Interviewer: The target is RNA polymerase-associated protein CTR9-like, with this sequence: MAAGSIEIPLRDTDEVIELDLDQLPEGDEVLSILRQEVAPLHIWVTLALEYYKSNYVEDFVKILDASRTDAGLDYPNFERDQMRALDTLAAFYVQKAHKEKNKDKKRELFTQATLLYTTADKIIMYDQLKLISFSIITVISAHKFGFSFLETL

The starting nanobody, numbered sequentially, is: QVQLVESGGGLVQAGGSLRLSCAASGRINDGYIVGWFRQAPGKEREFVAAIPLGSNIKYYADSVKGRFTISRDNAKNTVYLQMNSLKPEDTAVYYCAAVEGDIRLILGERGAYWGQGTQVTVSS

Designer: Every structure and binding outcome here is computed, not measured.

Interviewer: What does S55T+I57R+R104P do to the nanobody?

Designer: It is predicted to impair binding greatly, with no reliable pose. In the start, CDR2's S55 hydrogen-bonds to target E29, and I57 rests against target L19, P25, E29 and I33. CDR3's R104 forms a salt bridge with target E37, though close to the target's like-charged R11. Arginine may suit the largely nonpolar patch at 57 poorly, and proline cannot keep the bridge. The start remains our reference.

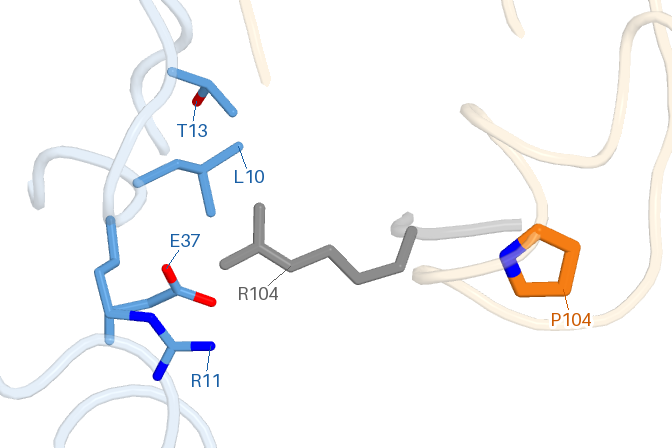
R104P overlaid on the reference pose near target R11 and E37, with the old side chain gray, the new one orange and target residues blue. In every panel, a dashed line is a polar contact in that particular model; some don't hold up in repeat predictions, and the text doesn't count them.

Interviewer: And N56A+I103S+L107K?

Designer: This variant is expected to be a much weaker binder, and its placement is uncertain. In the reference, N56 only grazes target E18 and Q23, I103 brushes target L10, and CDR3's L107 lies against target E15. Lysine might seem a natural partner for that glutamate, but nothing here supports the pairing.

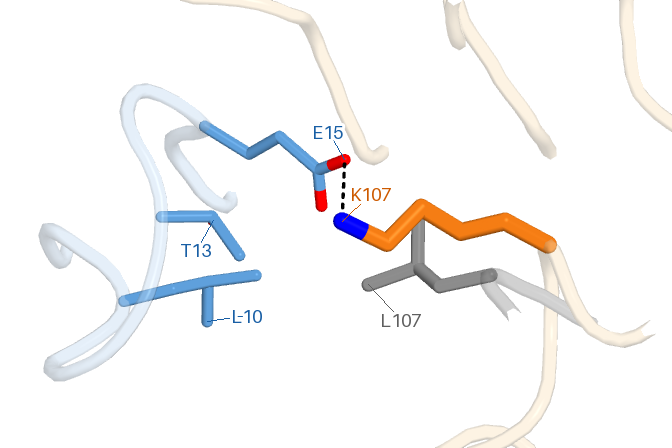
L107K with target L10, T13 and E15.

Interviewer: What about I57L+I103S+L107Y?

Designer: The prediction is severely impaired binding, again without a dependable pose. Leucine keeps 57 nonpolar but branches differently against target L19, P25 and I33, while tyrosine adds bulk beside target E15. I103S recurs, but is never tested alone, so it cannot take the blame.

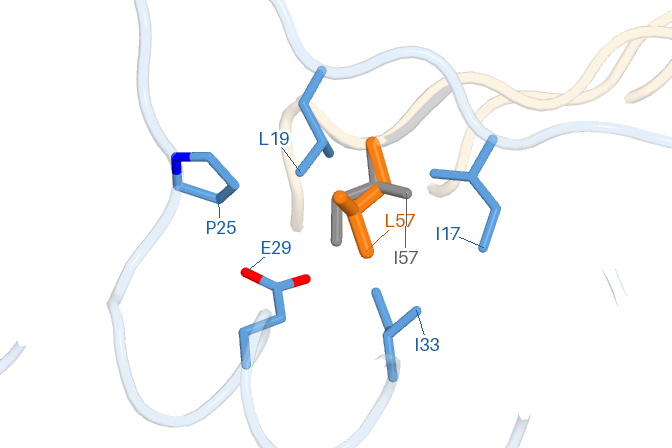
I57L overlaid on the reference pose near target L19, P25 and I33.

Interviewer: How does N56R+Y59V+R104N fare?

Designer: It is predicted to improve binding and becomes the reference. R56 reaches further than asparagine, lying along target Q23 and P25 and hydrogen-bonding to the backbone of target L24. CDR2's Y59 had leaned on target L10 and I17, whereas valine just skims E15, V16 and I17. N104 gives up the bridge to target E37 and only brushes Q36, but removes the positive charge near R11. The binder's I57 and I103 both settle onto target I17, and I57 leaves E29. Any of these changes could contribute.

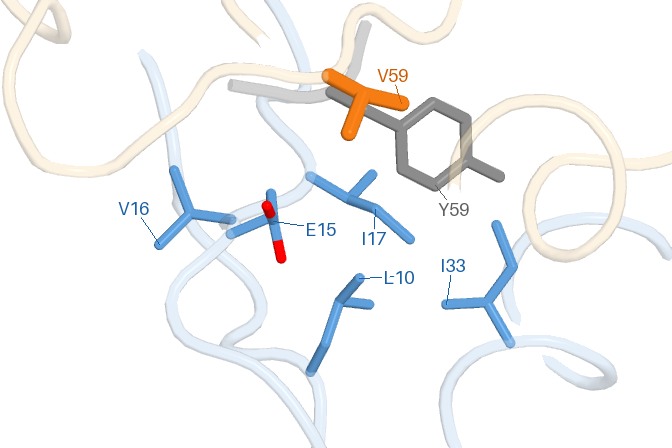
Y59V with target L10, E15, V16 and I17.

Interviewer: From there, what does V59L+N104R do?

Designer: We expect a stronger binder, so both mutations are kept. Leucine reaches target L10, E15 and I17, plausibly filling space that valine left open. The restored R104 touches target L10 and forms salt bridges with both D12 and E37. Framework K65 also gains packing against target E7, while the binder's I57 and I103 ease off target I17.

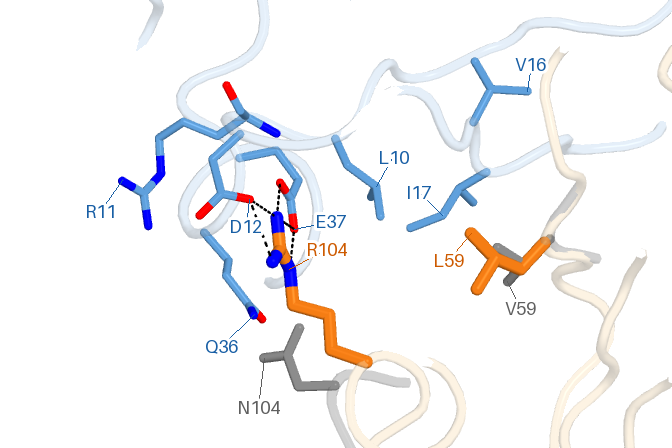
V59L+N104R with target L10, D12, I17 and E37.

Interviewer: What happens with L59Y+L105A+G108S?

Designer: Predicted binding drops sharply, so the reference stays. Tyrosine still meets target L10 and I17 but loses leucine's contact with E15. Positions 105 and 108 have no steady target contact before or after. That modest difference hardly explains the size of the drop, and the CDR3 mutations may disturb the loop's shape.

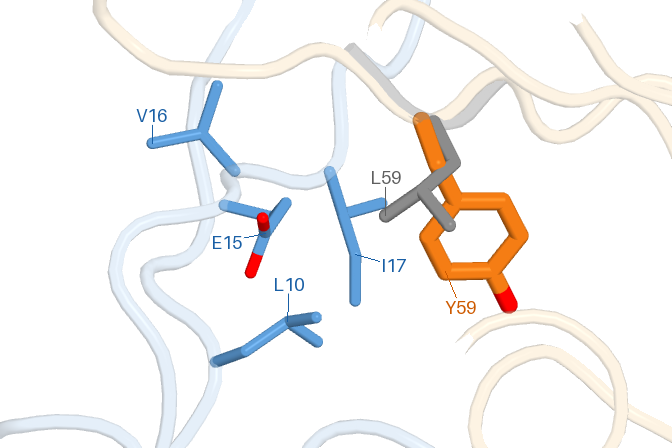
L59Y with target L10, E15 and I17.

Interviewer: And R56K+L59G?

Designer: That is expected to be a weaker binder. Lysine lies against target Q23 and P25 as arginine does. Glycine, having no side chain, gives up leucine's packing on target L10, E15 and I17 and only skims V16 and I17. This seems the likelier cost, even though I57 regains target I17 and R104 adds a hydrogen bond to the backbone of target R11.

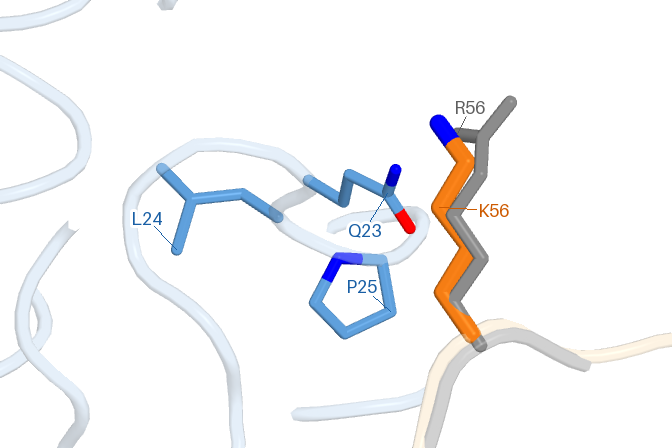
R56K with target Q23, L24 and P25.

Interviewer: What about I57P+L59Y?

Designer: It is predicted to impair binding heavily, leaving no trustworthy pose. The reference has I57 on target L19, P25 and I33, and L59 on L10, E15 and I17. Between them, K58 makes a backbone hydrogen bond with target E18, as adjacent strands do. Proline could distort that stretch, though tyrosine may also contribute.

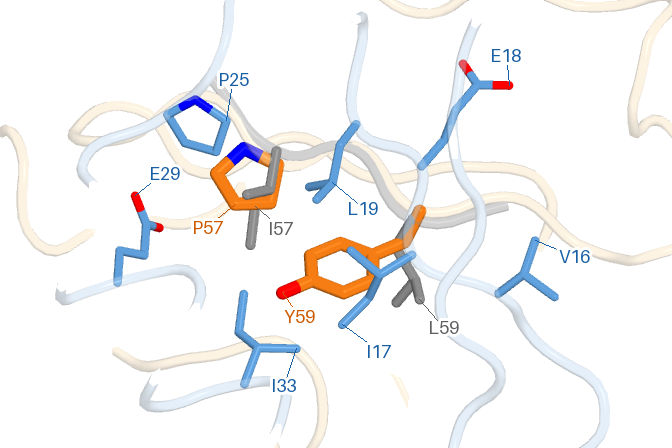
I57P+L59Y overlaid on the reference pose near target I17, E18, L19 and I33.

Interviewer: How about P52A+R56N+I57V?

Designer: This variant is expected to be a stronger binder and takes over as the reference. Where arginine lay on target Q23 and P25, the restored N56 now hydrogen-bonds to D20 and Q23, packing against the latter. Valine keeps isoleucine's contacts with target L19, P25 and I33, so the smaller side chain appears sufficient. Position 52 has no steady target contact either way, but losing proline might let CDR2 settle differently. The credit cannot be divided.

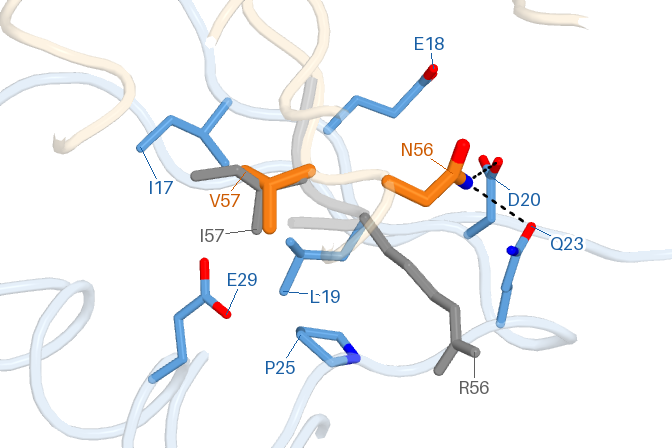
I57V+R56N with target L19, D20, Q23 and P25.

Interviewer: What does S55R+L107M do?

Designer: The pair is predicted to impair binding. R55 rests against target E29 without serine's hydrogen bond, and no salt bridge appears despite the opposite charges. Neighboring N56 loses its hydrogen bond to target D20. Methionine keeps leucine's contact with target E15 and adds L10, but that apparently cannot offset the polar losses.

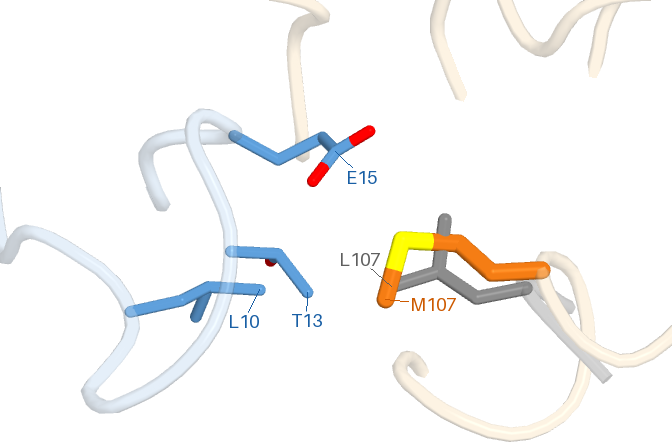
L107M with target L10, T13 and E15.

Interviewer: And V57P+L59Y?

Designer: We expect a far weaker binder, with no convincing placement. The mutations replace valine against target L19, P25 and I33, and leucine against L10, E15, V16 and I17. The same pair of residues fails in the earlier background too, which fits the idea that they disturb the strand pairing or its packing.

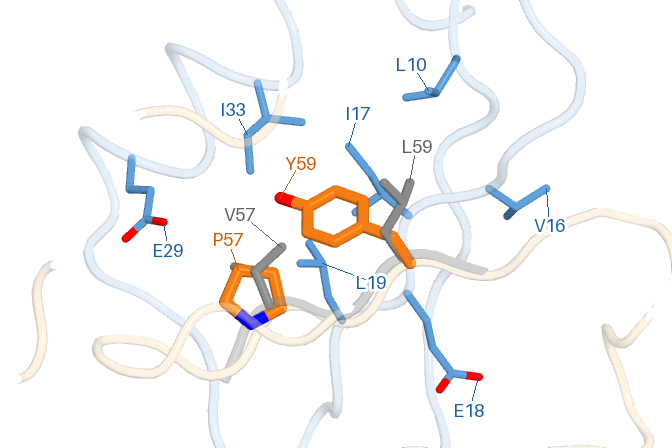
V57P+L59Y overlaid on the reference pose near target L10, I17, L19 and I33.

Interviewer: What is the outcome for V57R+R104F?

Designer: Binding is predicted to suffer badly, and the pose is unresolved. A long, charged side chain replaces valine at the target's nonpolar L19, P25 and I33 patch, while phenylalanine cannot form arginine's salt bridges to target D12 and E37. Either mismatch could matter.

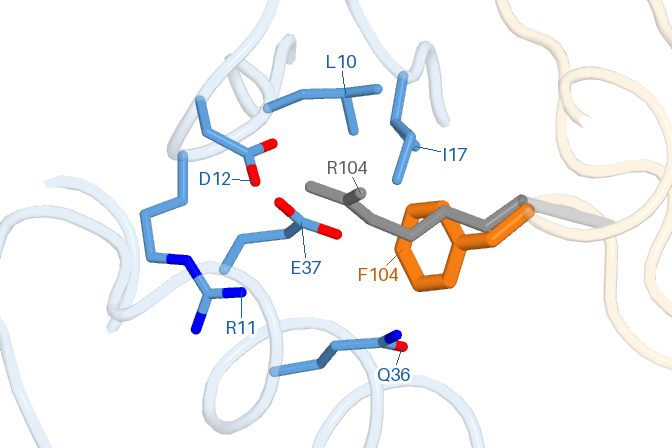
R104F overlaid on the reference pose near target D12 and E37.

Interviewer: What about L59D+I103E+R104F?

Designer: It is expected to bind much more weakly, and no reliable complex emerges. Aspartate replaces leucine beside target L10, V16 and I17 and the negative E15. Glutamate replaces I103, which only grazes target I17, and R104's bridges are forfeited again. Adding negative charge while removing positive charge probably suits this acidic surface poorly.

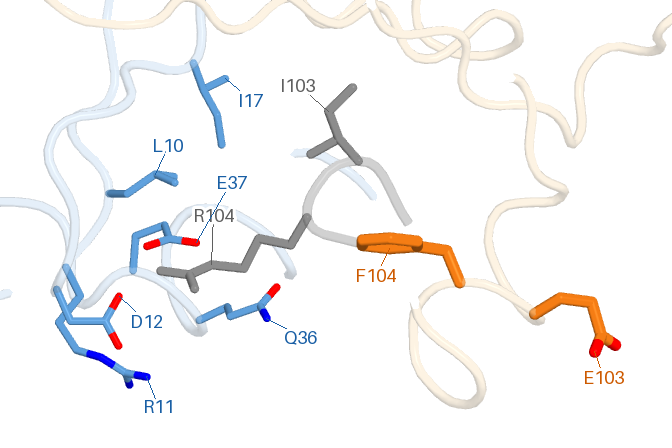
R104F+I103E overlaid on the reference pose near target D12, I17 and E37.

Interviewer: How does K58H+L107N fare?

Designer: A large loss of binding is predicted, with the placement in doubt. Besides its backbone bond, K58 lies against target E18 and forms a salt bridge with D20. Histidine is shorter and mostly neutral, so it would probably lose that bridge. Asparagine also offers less nonpolar surface than L107 to rest on target E15.

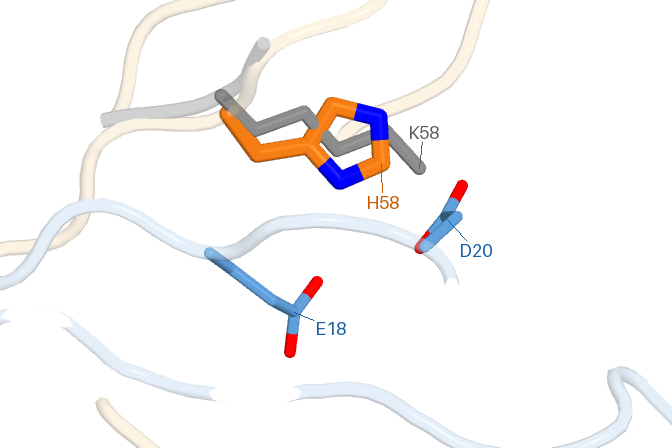
K58H with target E18 and D20.

Interviewer: And S55G+L59K+R104Y?

Designer: This is expected to be a much weaker binder, despite some new contacts. K59 forms a salt bridge with target E15 but abandons leucine's packing on L10, V16 and I17. Y104 lies against target I17, Q36 and E37 and hydrogen-bonds to E37, in place of arginine's bridges. G55 loses the hydrogen bond to target E29. Framework D62 gains a backbone bond with target D14, but V57 leaves target I33 and L107 leaves target E15. The gains seem a poor trade for the losses.

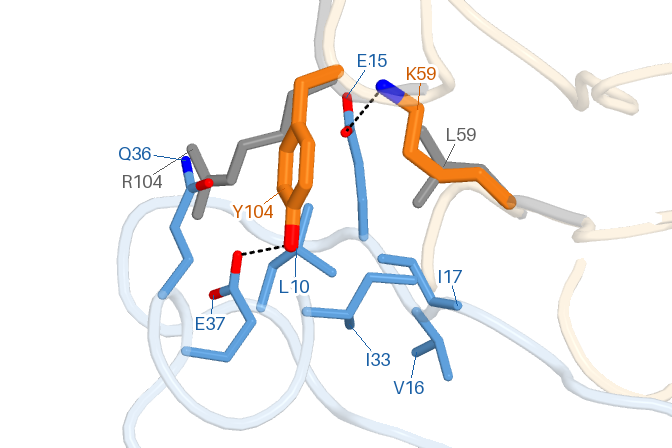
R104Y+L59K with target E15, I17, Q36 and E37.

Interviewer: What does L59V+I103L+L107G do?

Designer: It is predicted to impair binding greatly, without a credible pose. Valine shortens the side chain against target L10, E15, V16 and I17, glycine removes L107's packing on E15, and leucine alters I103's marginal contact with target I17. Valine at 59 appears in an earlier improved variant, so it is unlikely to explain this alone.

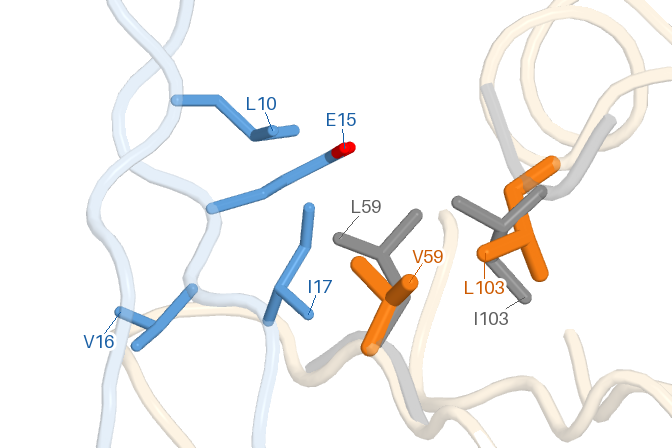
L59V+I103L with target L10, E15, V16 and I17.

Interviewer: Which design is best overall?

Designer: The one carrying P52A+I57V+Y59L relative to the start, with N56 and R104 restored. It is expected to be a far stronger binder than the start, and its modelled interface is confident. Its sequence is: QVQLVESGGGLVQAGGSLRLSCAASGRINDGYIVGWFRQAPGKEREFVAAIALGSNVKLYADSVKGRFTISRDNAKNTVYLQMNSLKPEDTAVYYCAAVEGDIRLILGERGAYWGQGTQVTVSS

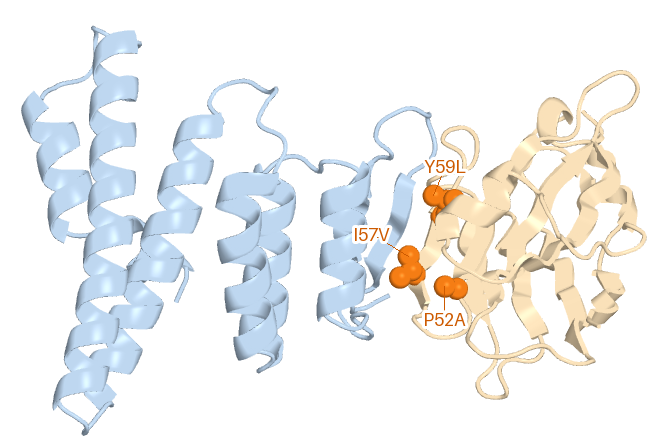
The whole final complex, with the target pale blue, the binder pale orange and side chains that differ from the start as orange spheres.

Interviewer: What does this target want from a binder?

Designer: The predictions favor a strand-like pairing, with the backbones of binder K58 and Y60 bonded to target E18 and V16. Around it they favor aliphatic side chains: valine at 57 against target L19, P25 and I33, and leucine at 59 against L10, E15, V16 and I17. Binder F47 and L107 rest on target E15.

Positive charge belongs where it reaches an acid: binder K58 to target D20, K65 to E7, and R104 to D12 and E37. Small polar residues complete the site, with binder S55 hydrogen-bonding to target E29 and N56 to D20 and Q23.

The predictions discourage proline or arginine at 57, glycine, charge or a return to tyrosine at 59, aromatics at 104, and replacing S55, K58 or L107. Since every variant combines mutations, these preferences describe combinations more securely than any single residue.